# Reshaping a minibinder against a CheX-like protein

The target is a chemotaxis phosphatase CheX-like domain-containing protein from Negativicutes, and the sequence used here may be just one domain of it. Its binding site is mostly helical, with a strand and loops alongside, and mixes methionines with polar and acidic side chains.

Target sequence: MDASFVNPFIAAISSVLPQLGFKTVERTKVFPKDQYIEALGVTINVGLANQVTGNVVFNMTVEAARGLSSTIMMGAAVNQLDSMAQSALCEMANMVAANAANALNNEGMAIQLAPPALSQSTSQFKVCNGSCIVFEMLADNQPFQIGIGVN

Starting minibinder, 81 residues: MKRELSRILERYKRDFVRDLKRAKSKREVLRVALKHLKRARELFYDIQNRGLMDFDDLFKHRLAYLKWFMPTLREYLAKFE

Predicted starting complex, target first:
Amino acid sequence: MDASFVNPFIAAISSVLPQLGFKTVERTKVFPKDQYIEALGVTINVGLANQVTGNVVFNMTVEAARGLSSTIMMGAAVNQLDSMAQSALCEMANMVAANAANALNNEGMAIQLAPPALSQSTSQFKVCNGSCIVFEMLADNQPFQIGIGVN
Amino acid sequence: MKRELSRILERYKRDFVRDLKRAKSKREVLRVALKHLKRARELFYDIQNRGLMDFDDLFKHRLAYLKWFMPTLREYLAKFE
């Protein structure tokens, strides 16, 4: 998978998350994977369509999901990952993916996005039909992964 | 499309507050919030995927809506705590 395809998603995280209230955003690790990632408790999938098919998957522990959603909800305490906190995470995922898709469209690759889908699981999650790339990120010291794969 | 989106979002805000005022429990407030957040998300998603609006303008509207939505929700949730 070409770096020109994945880099817009990393740039989108660095651009969008500060606007949602995160003070620090860091990439800590990058590694290739097969078609699966190990779900850490919460996954949010944004499907890709049009000129490519595939998925962008945000993957995190329940604890990290609570921390991330609290920031998106303007500091509200999140004691359980209820449906409102889940919806806030889906908004973050959608805004990041939308920003990246816009950058790809400006480079001539027309990408459409499916609505975000959140699952609470520790099972494997299929990202694409081939290999994917996984980035590990820290947002205000809350860790999460983003898995990017195209078919 | 800017003027149309602003008009729609003002209507969405009014609809949200109207439904919040009718909610009689924390569960009902959360149900209302999920409905209206999904409604707005689908609108923004449709506009982006159809290329109906400049991305920076769309993103500004989307962010402004979220920054209004979340404190409004918190205000109504507080009534049942």
């Amino acid at each position: 998978m070409d770096a020109s395809f994945v880099n817009p998603f990393i740039a989108a995280i660095s651009s969008v998350l500060p606007q949602l209230g995160f003070k620090t955003v860091e990439r800590t690790k990058v590694f290739p994977k097969d078609q699966y990632i190990e779900a850490l408790g919460v996954t949010i999938n944004v499907g890709l369509a049009n000129q490519v098919t595939g998925n962008v998957v945000f993957n995190m522990t329940v604890e990290a999901a609570r921390g991330l959603s609290s920031t998106i909800m303007m500091g509200a305490a999140v004691n359980q990952l209820d449906s409102m906190a889940q919806s806030a995470l889906c908004e973050m995922a959608n805004m990041v993916a939308a920003n990246a898709a816009n950058a790809l469209n400006n480079e001539g690759m027309a990408i459409q996005l499916a609505p975000p889908a959140l699952s609470q699981s520790t099972s494997q999650f299929k990202v694409c039909n081939g290999s994917c790339i996984v980035f590990e990120m820290l947002a205000d010291n809350q860790p999460f992964q983003i898995g990017i794969g195209v078919n | 499309m800017k003027r149309e989106l602003s008009r729609i979002l003002e209507r969405y805000k009014r609809d949200f507050v109207r439904d919040l005022k009718r909610a009689k429990s924390k569960r009902e407030v959360l149900r209302v919030a999920l409905k209206h957040l999904k409604r707005a998300r689908e609108l923004f998603y449709d506009i982006q995927n159809r290329g109906l609006m400049d991305f920076d303008d769309l993103f500004k509207h989307r962010l402004a809506y979220l920054k209004w939505f979340m404190p409004t929700l918190r205000e109504y949730l507080a009534k049942f705590e």

Each mutant was made from the current lead, initially this starting design, and compared with it. All structures and binding effects here come from computation rather than experiment.

## 1. R11E

The first mutation reversed a charge on binder helix 1, where R11 had no lasting contact with the target. Predicted affinity was essentially unchanged, and the mutation was not kept. E11 also stayed clear of the target, which probably explains the indifference.

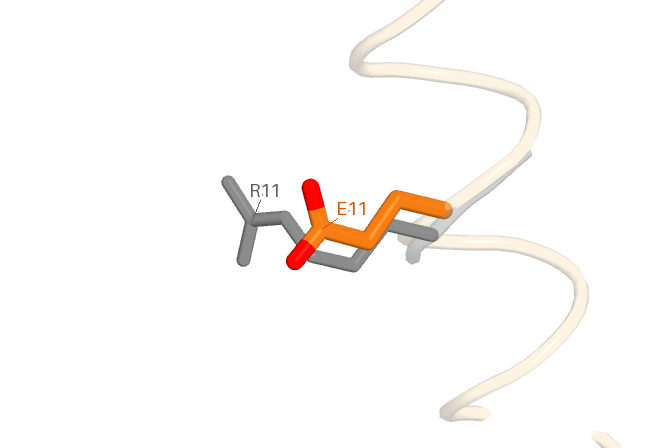
R11E, with the old side chain in gray and the new in orange; target residues, blue in the close-ups, are too distant to appear here. Dashes in these pictures mark polar contacts in a single prediction; some don't hold up in repeat predictions, and the text doesn't count them.

## 2. F55N

On binder helix 3, asparagine replaced F55, whose ring lay against target A98, N99 and N102. The mutant was inferior by the score. It could not be placed reliably on the target, so its contacts are unknown, but a small amide would plausibly cover less surface than the ring.

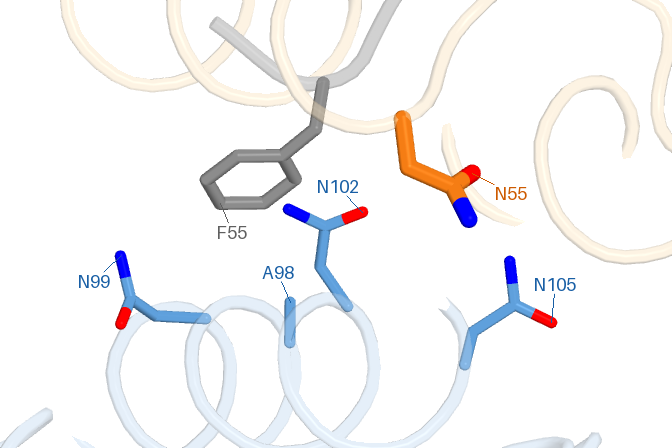
F55N beside target A98, N99, N102 and N105.

## 3. F59N

One turn along, the same substitution was made at F59, which touched target V16, Q19 and M95. Predicted affinity fell. No dependable bound structure emerged, though a polar side chain seems a poor partner for valine and methionine.

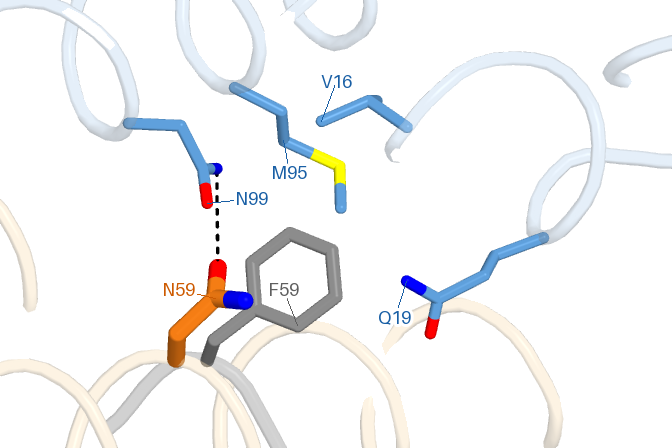
F59N with target V16, Q19, M95 and N99.

## 4. L63Y

Binder L63, resting against target Q19, became a larger tyrosine. This was predicted to destabilize the complex, so the starting design remained the current lead. Crowding is one possible cause, but the mutant's placement was too uncertain to tell.

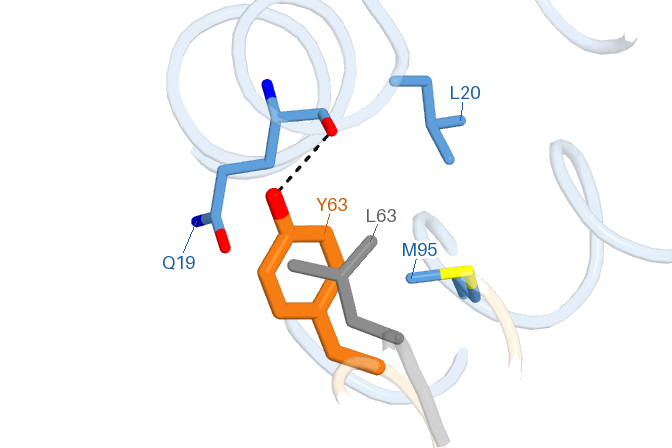
L63Y near target Q19, L20 and M95.

## 5. L73F

Farther along helix 3, phenylalanine replaced L73, which leaned on target M84. Predicted affinity rose sharply, and this mutant became the current lead.

F73 still met M84, while binder F69 now joined it there and binder R62 gained a hydrogen bond to target N94. Aromatic rings pack well against methionine's flexible, polarizable side chain, and a snugger fit here may have settled the rest of the helix.

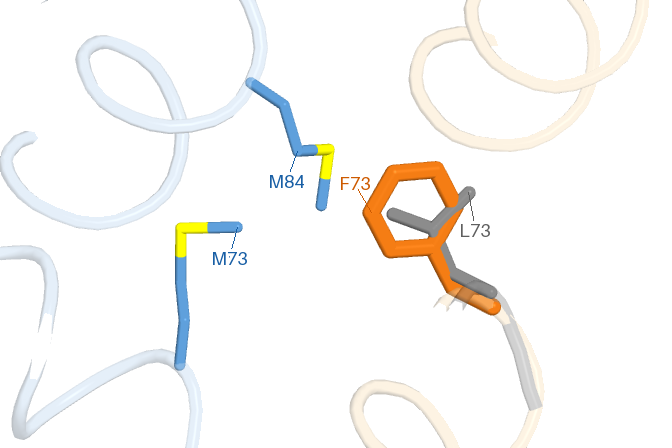
L73F alongside target M73 and M84.

## 6. F59L

Binder F59, still against target V16, Q19 and M95, was changed to leucine. The result was far inferior by the score.

L59 only grazed target N99. Hydrogen bonds also disappeared from binder R41 and Q48 to the target backbone, and from binder R62 to target N94. Together with F59N, this suggests that the position needs the ring's size and shape as well as its hydrophobicity.

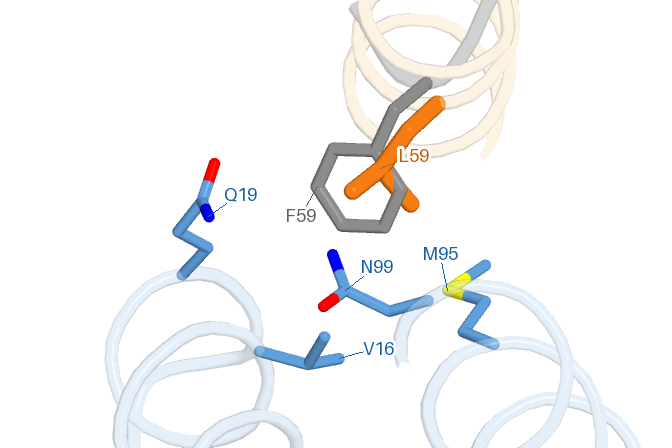
F59L among target V16, Q19, M95 and N99.

## 7. Y45T

On binder helix 2, threonine replaced Y45, which lay over target L113, A114 and P115 and hydrogen-bonded to the backbone of L113 and A114. The mutation was predicted to stabilize the complex greatly, and it joined L73F in the current lead.

T45 traded those contacts for a hydrogen bond to target N94. Binder A33 and L37 now reached target M84, and binder R41 reached target C90. Despite its own interactions, the tyrosine may have been propping helix 2 away from the surface.

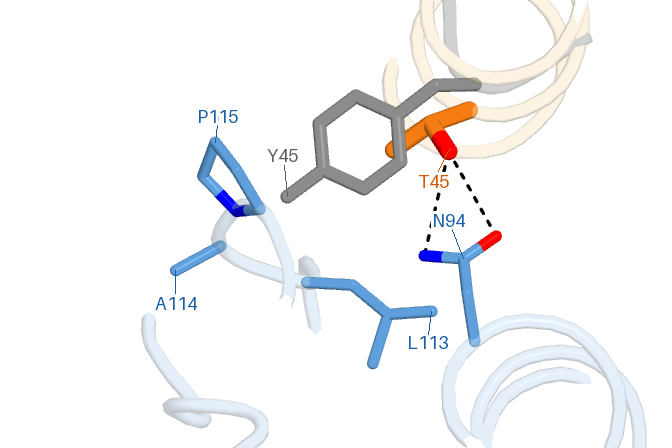
Y45T with target N94, L113, A114 and P115.

## 8. F55V

Valine was tried at binder F55, which covered target A98, N99 and N102. Predicted affinity fell. Of those partners V55 retained only N102, and binder L37 slipped off target M84. Like asparagine, valine was probably too short to span this patch.

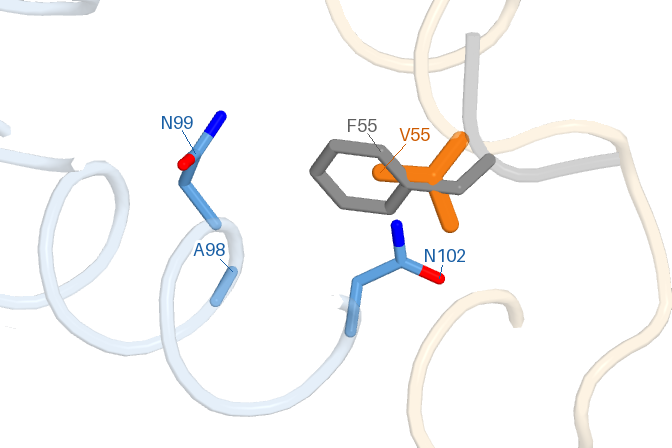
F55V next to target A98, N99 and N102.

## 9. F69Y

This mutation added a hydroxyl to binder F69, which by now only brushed target M84. The mutant was about level by the score and was set aside. Y69 settled against M84 and binder L66 met target M95, but binder M70 lost touch with M84, so gains and losses may have cancelled.

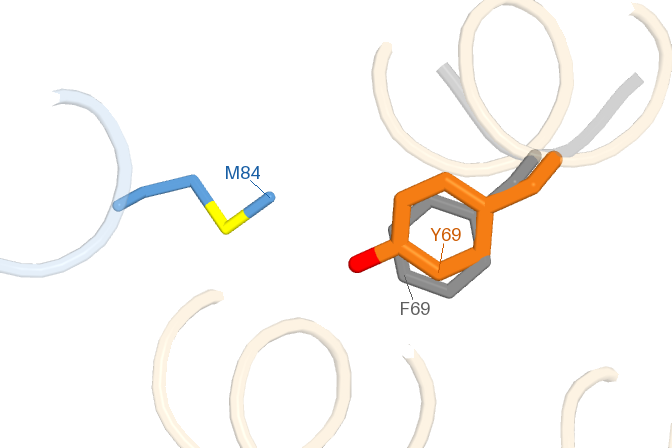
F69Y beside target M84.

## 10. R41P

Proline replaced R41 on binder helix 2. The arginine formed a salt bridge with target E91, hydrogen-bonded to target S87, and lay along target C90, N94 and P116. Predicted affinity fell steeply.

P41 merely touched E91, and binder T45 and R62 lost their hydrogen bonds to N94. Proline lacks arginine's charge and reach and also tends to distort helices; either could have contributed.

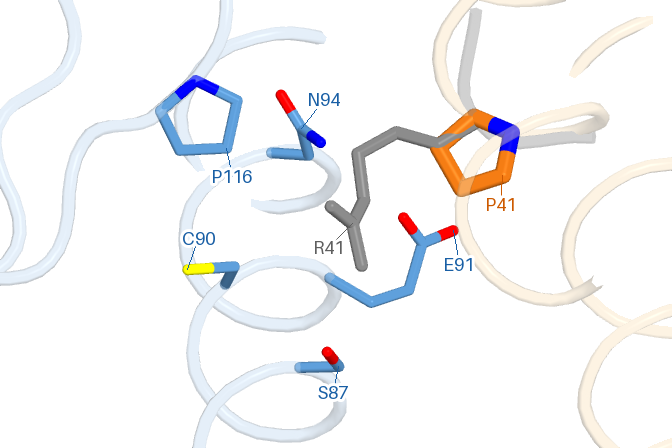
R41P with target S87, C90, E91, N94 and P116.

## 11. K67L

Binder K67, in faint contact with target Q19 and M74, became leucine. Predicted stability hardly moved, and the current lead stood. L67 nestled against M74 and binder F59 reached target N99, but the contacts do not explain why this brought no benefit.

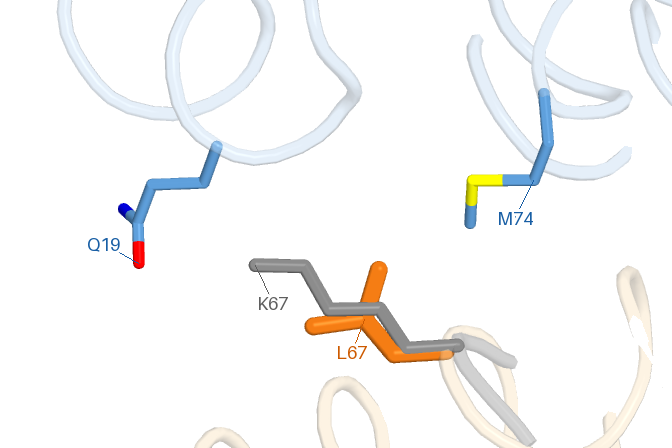
K67L near target Q19 and M74.

## 12. E75R

A charge was reversed at E75, a helix 3 residue with no persistent partner on the target. The mutant was comparable by the score and was not adopted. R75 found no partner either, suggesting that charge here matters little to the interface.

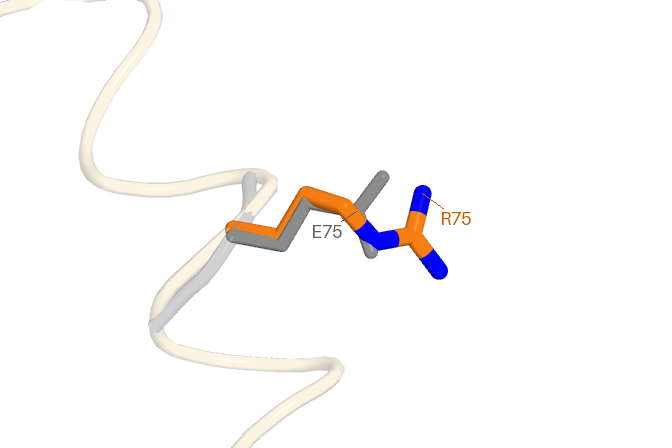
E75R, with no target residue near enough to show.

## 13. R62E

Another charge on helix 3 was reversed at R62, which paired with target E91, hydrogen-bonded to target N94 and lay against target M95. This was predicted to destabilize the complex severely.

E62 scarcely reached M95, and the binder shifted. Its R27 formed a salt bridge with target D82, while its A33, L34 and L37 lost packing around target S83 and M84. Replacing attraction to E91 with repulsion is the likely cause.

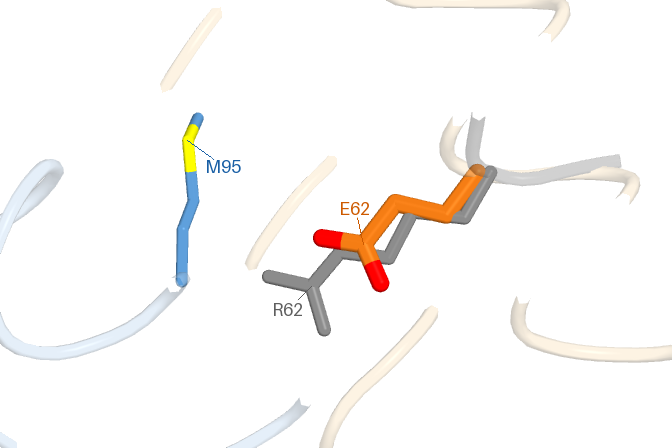
R62E near target M95, with the old binder superimposed on the new pose.

## 14. T45F

Phenylalanine replaced binder T45, the hydrogen-bond partner of target N94. The mutant proved far inferior by the score.

F45 lay on target L113, A114 and P115, as tyrosine had. Binder A33 lost target M84, and binder R41 lost target C90 and N94. With both aromatic residues trailing threonine, bulk here probably hinders the seating of helix 2, besides sacrificing the hydrogen bond to N94.

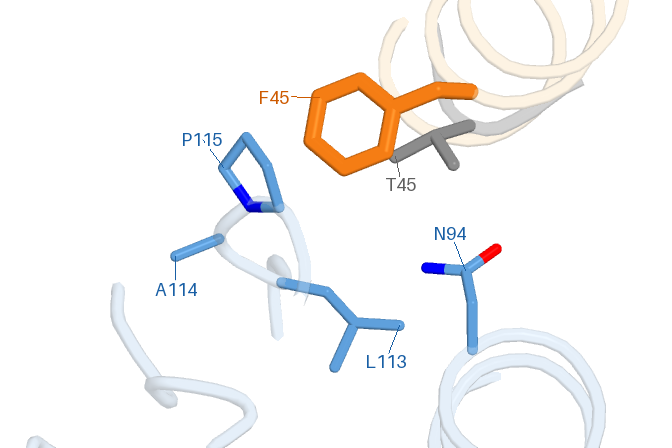
T45F alongside target N94, L113, A114 and P115.

## 15. Y12H

On binder helix 1, histidine replaced Y12, which made no regular contact with the target. Predicted affinity held roughly steady, leaving the current lead in place. Some packing changed around target M74 and M84, but H12 stayed outside the interface, likely accounting for the tolerance.

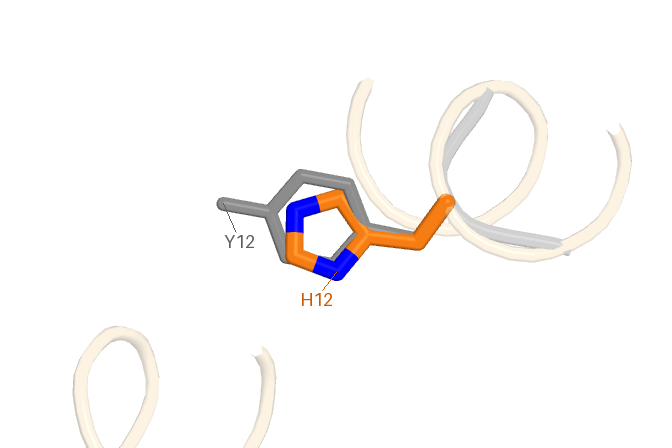
Y12H, with no target residue within drawing range.

## 16. L37Y

Binder L37, tucked against target M84 and S87, was enlarged to tyrosine. A large fall in predicted affinity followed.

Y37 kept those neighbors and added packing and a hydrogen bond with target E91. However, binder R41 lost its packing against target C90 and E91 and its bond to the S87 backbone. The ring seems to have crowded a more valuable residue.

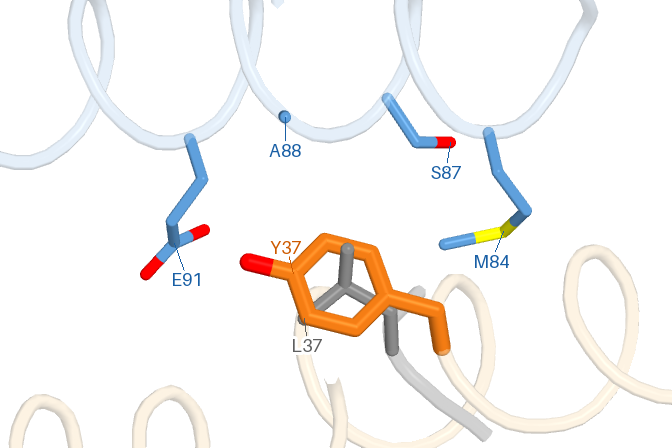
L37Y among target M84, S87, A88 and E91.

## 17. L34A

One turn earlier on helix 2, L34 touched target S83 and M84 and was trimmed to alanine. The mutant was superior by the score and became the current lead.

A34 preserved that packing, and its backbone gained a hydrogen bond to target S87. Binder L30 picked up target D82 and M84, while binder F59 exchanged target V16 and Q19 for N99. The shorter side chain probably let helix 2 approach more closely.

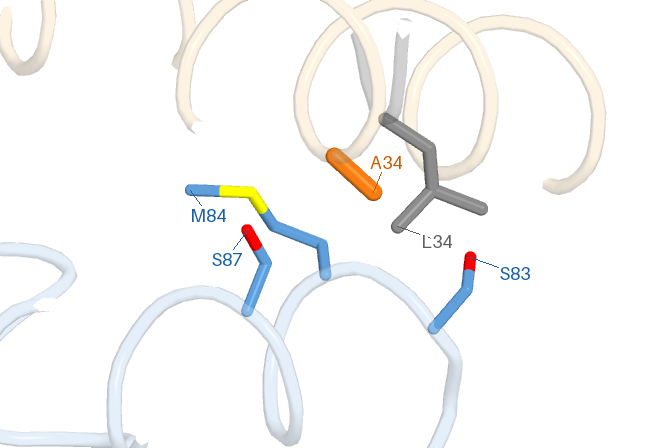
L34A with target S83, M84 and S87.

## 18. A34G

Glycine replaced binder A34, which touched target S83 and M84 and bonded through its backbone to target S87. Predicted affinity was much the same, so alanine stayed. G34 lost the packing but kept the hydrogen bond, suggesting that close approach matters more here than the methyl group.

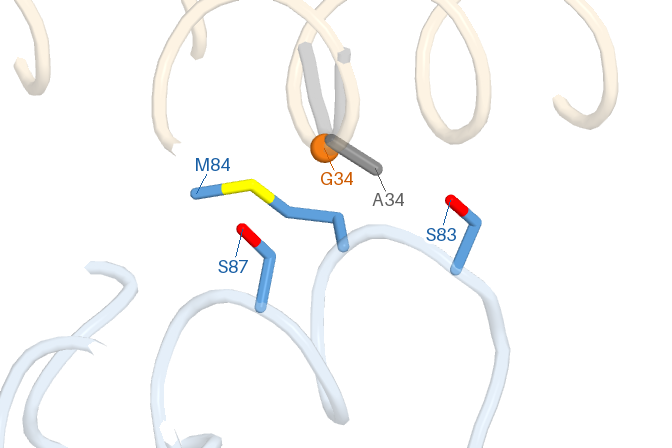
A34G beside target S83, M84 and S87.

## The resulting design

The best design carried L34A, Y45T and L73F. It was far superior to the start by the score, and its interface was predicted with confidence.

Final sequence: MKRELSRILERYKRDFVRDLKRAKSKREVLRVAAKHLKRARELFTDIQNRGLMDFDDLFKHRLAYLKWFMPTFREYLAKFE

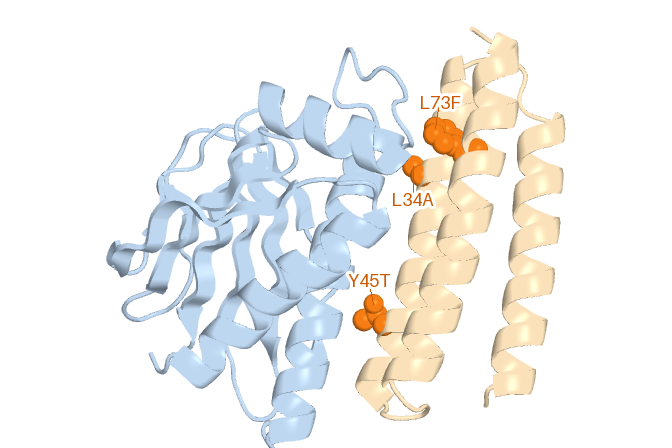
The whole final complex, with the target in pale blue, the binder in pale orange and the side chains that differ from the start as orange spheres.

## What this target wants from a binder

The predictions favored an interface built from binder helices 2 and 3, with arginines at 41 and 62 pairing with target E91. Around that charged center they preferred phenylalanines: binder F55 over target A98, N99 and N102, binder F59 against target M95 and N99, and binder F73 against target M73 and M84.

On helix 2 they favored modest side chains, apparently so that it could lie close to the target: alanine or glycine at 34, leucine over tyrosine at 37, and threonine at 45 to bond with target N94. The mutations tried at binder positions 11, 12, 67, 69 and 75 made little difference.

By these predictions, a binder should avoid proline at 41, negative charge at 62, smaller residues at 55 and 59, tyrosine at 37 or 63, and aromatic rings at 45, where extra contacts seemed to come at their neighbors' expense.